The binder, a nanobody, covered a surface of its target made up of a stretch of strand, the neighbouring loops and one face of a helix. That surface mixed exposed hydrophobic side chains with charged groups and accessible backbone. The target was a PDZ domain-containing protein from Strongylidae, and the sequence used may represent just one domain of it.

Target sequence: MPIYLTILGGPPWGMRLGNDQELRPIIARTLSNGRAAKEGVKPGDVLQSVNNIPVFTCKQAHALIQKSHGKLRLGIAK

Starting nanobody: EVQLQESGGGLVQAGGSLRLSCAASGSSISGYMAGWYRQAPGKQREVVAVISSDGRTRYVDSVKGRFTISRDNAKNTVYLQMNSLKPEDTAVYYCNVELSPRRGYDEWGKGTLVTVSS

Folding the sequences together gives this model.
Amino acid sequence: MPIYLTILGGPPWGMRLGNDQELRPIIARTLSNGRAAKEGVKPGDVLQSVNNIPVFTCKQAHALIQKSHGKLRLGIAK
Amino acid sequence: EVQLQESGGGLVQAGGSLRLSCAASGSSISGYMAGWYRQAPGKQREVVAVISSDGRTRYVDSVKGRFTISRDNAKNTVYLQMNSLKPEDTAVYYCNVELSPRRGYDEWGKGTLVTVSS
């Protein structure tokens, strides 16, 4: 069941994406005290959606994140 | 500069098989994630399967167990083996190589048509 988190403030969001062993988009790392970390985003979280649009690849996720301004909504699974 | 050319499409009856090839020229694609996408008439282009530079794969649920993506880095080529084809697999199939995923830079082939008749 996904968890939905909202990060405010705009870029830099304080997170870097990567792929897990199954090529699912994940949060590969977060900056300490960065915007993502403060909202509870953690390395290893599987990224299922960006701004309510499902994502299958990191490329798709990056494109959606780049279009975001002051608000970023993530669907995440552990 | 990378250029991609798909081949292997055609007309096939339901239950049949086709193998698509995506030959890259210009530069090696061995270090990049590649994938197959498809676009049915009137629909948006959708991902089918992806393969990492080290050979790990992922498939959309609708093709799992029927399609296999593979790569031969020595031939600079990516493949899609399509078995147990269904009419809903009818689409133009596109090869994609992600040259800079963070910047959204990738290369696309021109597509190859697959038609599956019932």
């Amino acid at each position: 069941m996904p968890i939905y988190l909202t990060i405010l403030g705009g870029p830099p969001w304080g997170m870097r994406l990567g792929n897990d062993q199954e090529l699912r988009p994940i949060i590969a790392r977060t900056l300490s005290n960065g915007r993502a970390a403060k909202e509870g985003v953690k390395p290893g979280d599987v990224l299922q959606s960006v701004n309510n649009i499902p994502v299958f690849t990191c490329k798709q996720a990056h494109a959606l994140i780049q279009k975001s301004h002051g608000k970023l909504r993530l669907g995440i699974a552990k | 500069e990378v250029q991609l050319q798909e081949s292997g499409g055609g007309l096939v009856q339901a239950g049949g098989s086709l193998r698509l090839s995506c030959a890259a020229s210009g530069s090696s694609i061995s270090g990049y994630m590649a994938g197959w996408y498809r676009q049915a008439p009137g629909k948006q282009r959708e991902v089918v399967a992806v393969i990492s530079s080290d050979g790990r794969t992922r498939y959309v649920d609708s093709v799992k167990g029927r399609f296999t993506i593979s790569r031969d880095n020595a031939k600079n080529t990516v493949y899609l083996q399509m078995n147990s084809l269904k009419p809903e697999d009818t689409a133009v199939y596109y090869c994609n190589v992600e040259l800079s995923p963070r910047r959204g830079y990738d290369e696309w082939g021109k597509g190859t048509l697959v038609t599956v008749s019932s």

Every structure and every effect on binding described here was predicted by computer, and none was measured. Residues were numbered sequentially along each chain, without an antibody numbering scheme.

In the starting model, binder Met33, Ser52, Arg56 and Arg58 gathered around target Leu23, while binder Val47, Arg58 and Val60 lay against target Phe56. The two arginines also formed hydrogen bonds to the target backbone, Arg56 at Asp20 and Arg58 at Phe56. In CDR3, Asn96, Glu98 and Asp106 met Lys59 on the target helix, and Arg102 sat close to the like-charged target Arg16. This design was the first reference. Each trial was built on the reference and compared with it, and any variant that did better took its place.

Trial 1 made two substitutions in CDR3, P101F and D106E, and this variant was predicted to gain affinity. Binder Pro101 had only grazed target His62, whereas phenylalanine lay against Cys58, Lys59 and His62 along the helix. Glu106 kept the salt bridge that aspartate had made with Lys59. Two hydrogen bonds also appeared, from binder Tyr37 to target Lys59 and from binder Arg102 to the backbone of target Leu17. Better coverage of the helix by a large ring was a plausible explanation, although this trial could not separate the two substitutions. Both were carried forward.

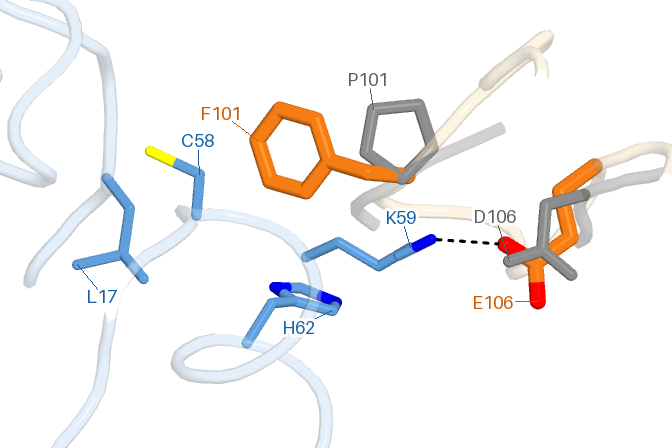
P101F and D106E near target Leu17, Cys58, Lys59 and His62, with old side chains in gray, new ones in orange and target residues in blue. Throughout, dashed lines are the polar contacts of just the one model drawn; the discussion ignores those that don't recur across predictions.

Trial 2 combined N96L and R102Q, also in CDR3. According to the model, the mutant should bind the target less avidly than the reference. Leu96 still touched target Lys59 but could not form the hydrogen bond that asparagine had, and the bond from binder Tyr37 to that lysine went too. Gln102 rested against target His62, giving up the arginine's contact with Arg16 and its bond to the Leu17 backbone. Taking polar partners away from a charged lysine may have been costly, but either substitution could have been responsible. Neither was kept.

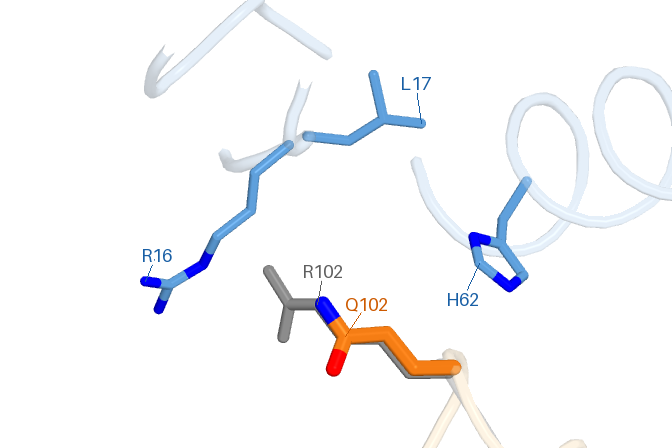
R102Q shown with target Arg16, Leu17 and His62.

Trial 3 introduced A34V in CDR1 and T57Y in CDR2. Judged against the reference, the pair conferred improved binding in the prediction. Binder position 34 had no stable contact with the target as either alanine or valine, and Tyr57 only brushed target Glu22 and Leu23, as threonine had. The contacts at these two positions did not explain the gain. Both substitutions entered the reference.

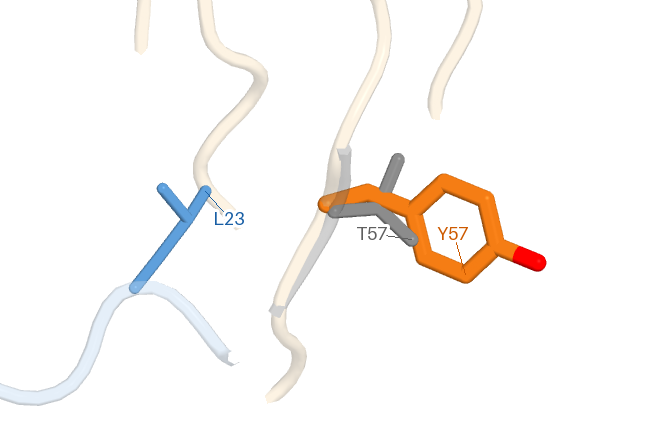
T57Y shown with target Leu23.

Trial 4 paired R56V in CDR2 with F101E in CDR3, a combination expected to lower affinity sharply. In the reference, binder Arg56 bonded to the backbone of target Asp20 and leaned on Leu23, and binder Phe101 now touched Leu17 as well as Cys58, Lys59 and His62. The variant could not be placed on the target with confidence, so its contacts were unknown. Valine has no side-chain hydrogen bond donor, and glutamate would put a charge where an aromatic ring had been. Either could have done the damage, and the reference stood.

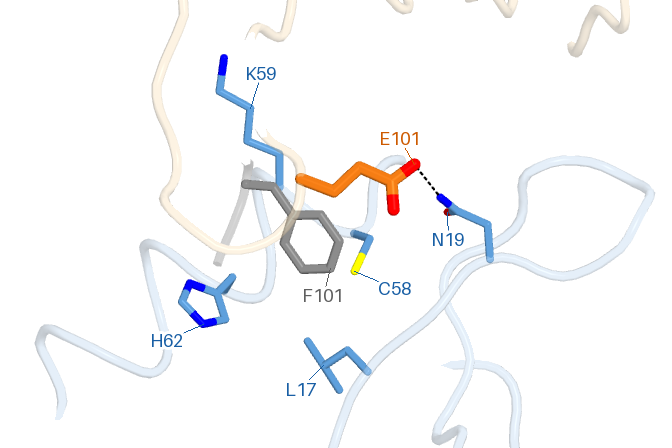
F101E shown with target Leu17, Asn19, Cys58, Lys59 and His62.

Trial 5 tested M33I in CDR1, and the variant lost a great deal of predicted affinity. Methionine had rested on target Leu23, while isoleucine lost that contact and made only a glancing one with Asn19. Both side chains are hydrophobic, but isoleucine is shorter and branches close to the backbone. The position therefore seemed to need the reach and flexibility of methionine, which was retained.

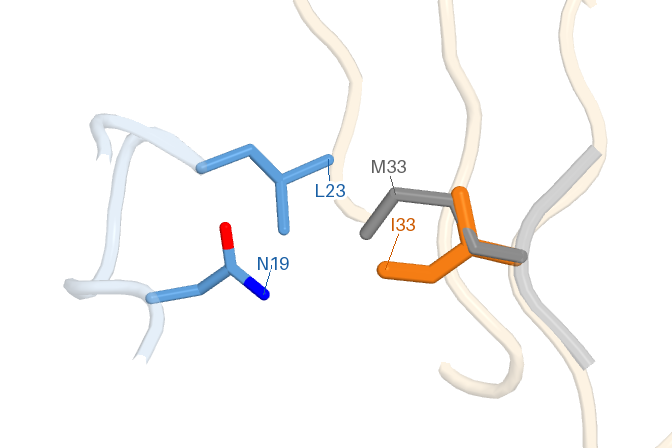
M33I shown with target Asn19 and Leu23.

Trial 6 replaced two binder arginines, through R58N in CDR2 and R102W in CDR3. The prediction was that this mutant should bind far less avidly than the reference. Arg58 had spanned target Leu23, Arg24 and Phe56 and bonded to the Phe56 backbone. Arg102 had lain against target Arg16 and His62, with one hydrogen bond to the Leu17 backbone and another from its own backbone to His62. No reliable binding geometry emerged for the variant. Anchoring may have been lost on both sides of the site, but the trial could not apportion the effect. The pair was discarded.

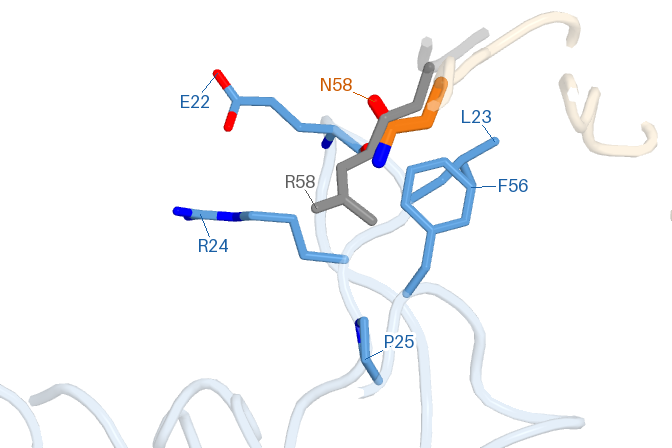
R58N shown with target Glu22, Leu23, Arg24, Pro25 and Phe56.

Trial 7, F101P, returned the starting proline to CDR3. Relative to the reference, it greatly diminished computed binding. Of the phenylalanine's target partners, Leu17, Cys58, Lys59 and His62, proline touched only Lys59. The neighbouring binder Arg102 also lost its bond to the Leu17 backbone. Because Glu106 was still present, this reversal isolated the value of Phe101 and suggested that it had driven much of the gain in trial 1. Phenylalanine stayed.

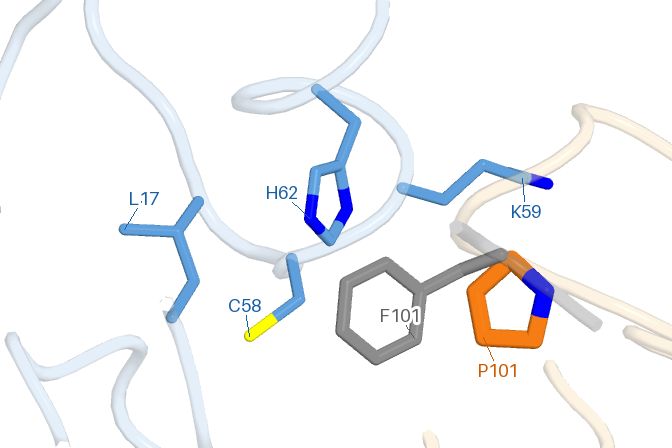
F101P shown with target Leu17, Cys58, Lys59 and His62.

Trial 8 placed S52E and Y59G in CDR2, and together they were expected to reduce affinity severely. Binder Ser52 had sat against target Leu23, and binder Tyr59 had lightly touched target Phe56. The variant was modelled in a different pose, with Glu52 forming a salt bridge to target Arg73 and Gly59 just reaching Leu8. The new salt bridge thus belonged to a different and poorer arrangement. A larger, charged residue may not have fitted beside Leu23, or glycine may have loosened the binder's local structure. Neither substitution was adopted.

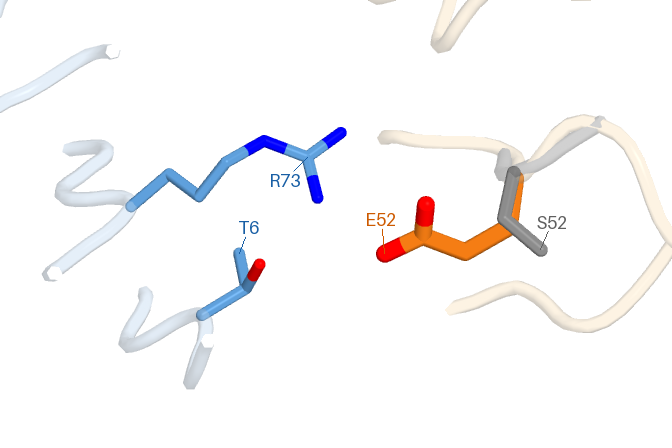
S52E shown with target Thr6 and Arg73, with the previous binder superposed on the new pose.

Trial 9 made the CDR3 substitution F101L, and the variant was predicted to lose affinity. Leucine preserved the contacts with target Cys58, Lys59 and His62 but did not reach Leu17. Binder Arg102 no longer lay against target Arg16 or His62, and its bond to the Leu17 backbone disappeared. The loss was milder than with proline, which fitted the idea that an aliphatic side chain could cover the helix, while the larger ring also reached the strand and steadied its neighbour. The reference was unchanged.

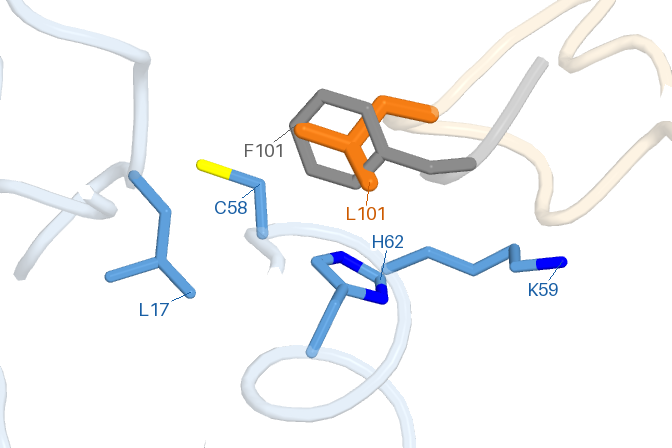
F101L shown with target Leu17, Cys58, Lys59 and His62.

Trial 10 tested V50I in CDR2. In the model, this mutant should bind the target more avidly than the reference. Valine had been only marginally in contact with target Leu23, Phe56 and Thr57, and isoleucine packed against all three. One extra carbon probably filled a small gap between these largely nonpolar side chains while keeping the branched shape of valine. Ile50 was carried forward.

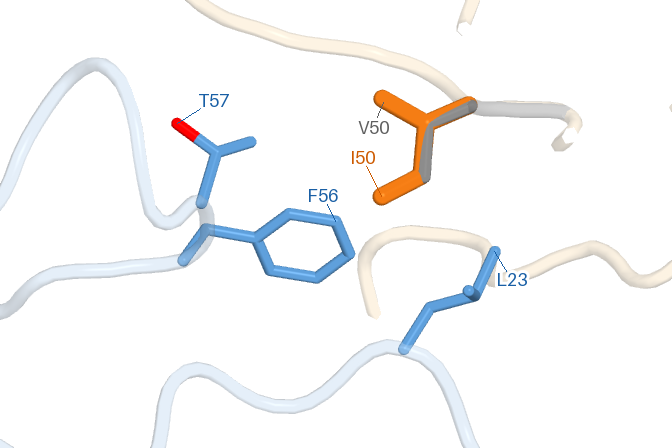
V50I shown with target Leu23, Phe56 and Thr57.

Trial 11 reversed a charge in CDR3 with R102E. Compared with the reference, it conferred essentially no change in predicted binding. Glutamate replaced the like-charge pairing with target Arg16 by a salt bridge, and it kept both the packing against His62 and the backbone hydrogen bond to that residue. It lost the arginine's bond to the backbone of target Leu17, however. The gain and the loss may have cancelled, or a salt bridge in this spot may have been worth little. Arg102 remained in the reference.

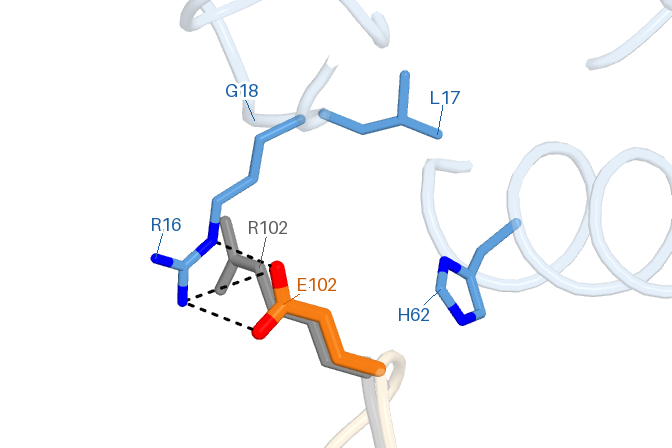
R102E shown with target Arg16, Leu17, Gly18 and His62.

Trial 12 combined R56T and R58V in CDR2, which were expected to lower affinity drastically. The two binder arginines had bonded to the target backbone at Asp20 and Phe56, and between them had covered Leu23, Arg24 and Phe56. With both replaced, the model found no convincing placement for the binder. Short, branched side chains presumably could neither reach those backbone groups nor cover as much surface, although the share of each substitution was unresolved. Both arginines were kept.

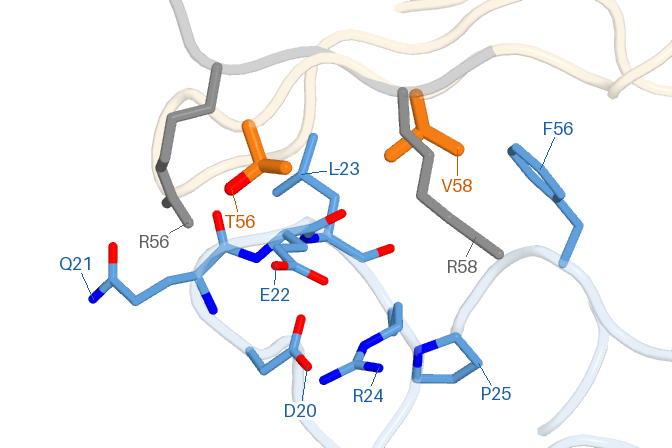
R58V and R56T shown with target Asp20 through Pro25 and Phe56, with the variant superposed on the earlier design's pose.

Trial 13 put F101M into CDR3, and the variant lost affinity in the prediction. Like leucine, methionine touched target Cys58, Lys59 and His62 but missed Leu17. Binder Arg102 lost its contact with target Arg16 and its hydrogen bonds to Leu17 and His62. A long, flexible hydrophobic chain apparently could not stand in for a broad, rigid ring. Phe101 was retained.

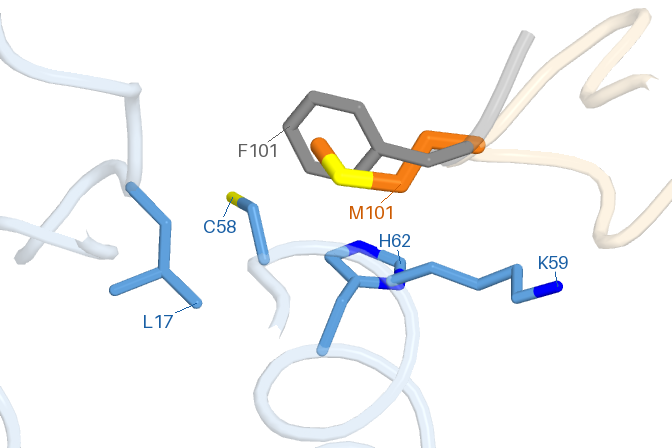
F101M shown with target Leu17, Cys58, Lys59 and His62.

Trial 14 made Y105I and E106D in CDR3. By the model's estimate, the mutant should bind about as well as the reference. Binder position 105 had no persistent target contact before or after, and Asp106 formed the same salt bridge to target Lys59 as glutamate. Binder Arg102 stopped packing against target His62, with no evident net cost. Either acid appeared adequate at 106, in keeping with Phe101 having been the more important part of trial 1. The pair was not carried forward.

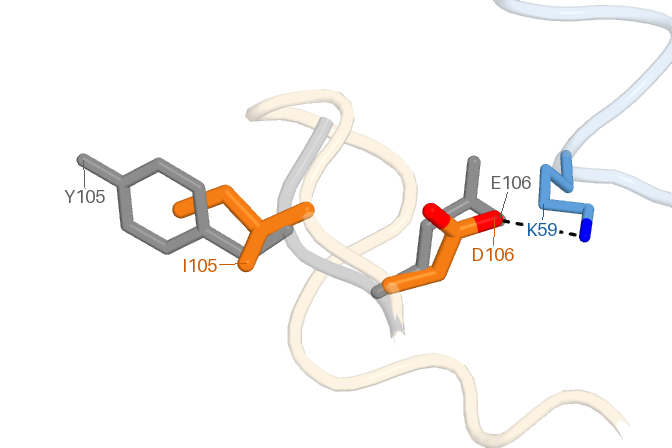
E106D and Y105I shown with target Lys59.

Trial 15 joined S52R in CDR2 with N96D in CDR3. Against the reference, these conferred much weaker computed binding. Binder Ser52 had packed against target Leu23, and binder Asn96 had formed a hydrogen bond with target Lys59. The variant's position on the target was too uncertain for contacts to be assigned. Arginine may have crowded the space beside Leu23. Aspartate might have paired with the lysine, but it also added negative charge to a loop already carrying Glu98 and Glu106. The causes could not be separated, and both substitutions were dropped.

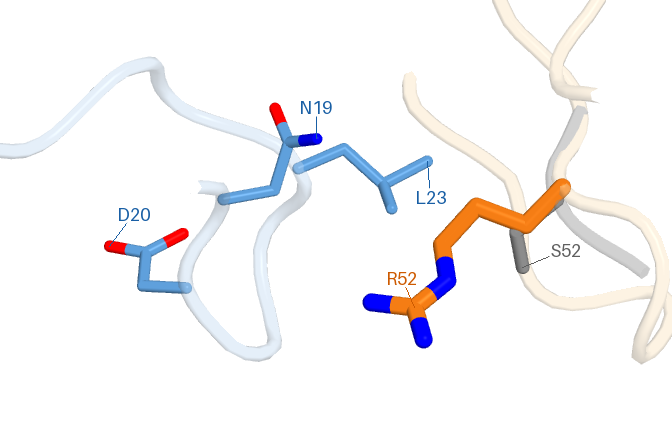
S52R shown with target Asn19, Asp20 and Leu23.

Trial 16 tested R58N on its own, and this CDR2 substitution was expected to lower affinity steeply. Asparagine still touched target Phe56 and found a hydrogen bond to the Glu22 backbone, but it lost Leu23, Arg24 and the bond to the Phe56 backbone. Across the interface, binder Phe101 lost target Leu17, and binder Arg102 lost both its packing and its hydrogen bond with His62. The long arginine therefore seemed to help seat the whole binder. This substitution alone was enough for a large predicted loss like that of trial 6, and it was not kept.

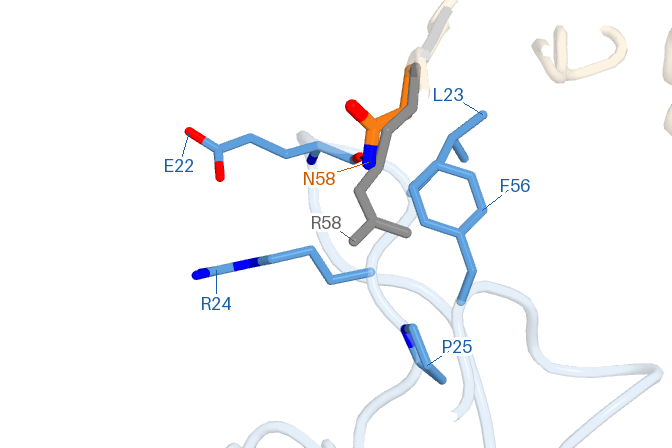
R58N shown with target Glu22, Leu23, Arg24, Pro25 and Phe56.

The best design overall was the reference established in trial 10, carrying A34V, V50I, T57Y, P101F and D106E. It was predicted to bind far better than the starting nanobody, and its interface was modelled with confidence.

Final nanobody: EVQLQESGGGLVQAGGSLRLSCAASGSSISGYMVGWYRQAPGKQREVVAIISSDGRYRYVDSVKGRFTISRDNAKNTVYLQMNSLKPEDTAVYYCNVELSFRRGYEEWGKGTLVTVSS

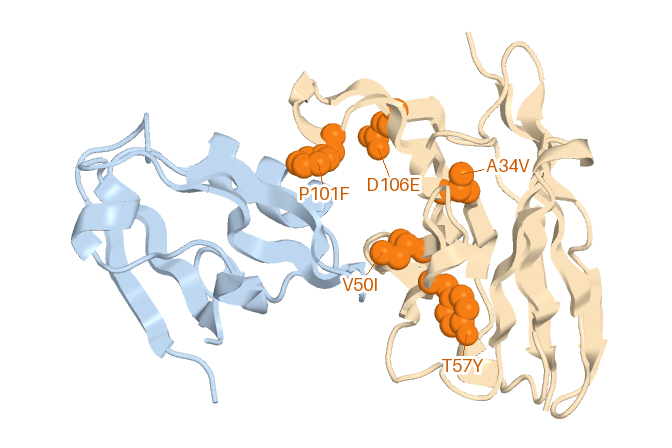
The final complex, with the target in pale blue, the binder in pale orange and the side chains that differ from the start as orange spheres.

Taken together, the predictions favored a binder that held two neighbouring patches of this target. At target Leu23 and Phe56, they favored close hydrophobic packing from a long, unbranched Met33 and a gap-filling Ile50, with framework Val47 and Val60 alongside and a long Arg58 reaching the target backbone. Arg56 and a small Ser52 also appeared worth keeping, though each was changed only together with another residue. At the helix, the predictions favored an aromatic Phe101 bridging to target Leu17, and polar partners for target Lys59 in the form of Tyr37, Asn96 and either acid at 106. Binder position 102 accepted arginine or glutamate, and Val34 and Tyr57 helped as a pair for reasons that remained unclear.

The modelled results argued against a shorter side chain at binder position 58, isoleucine at 33, and proline or an aliphatic replacement at 101. More tentatively, they argued against bulky charged residues at 52 and against stripping hydrogen bonds from target Lys59. No newly formed salt bridge came with a predicted gain, and the clearest benefits came from side chains shaped to fill the space against the target.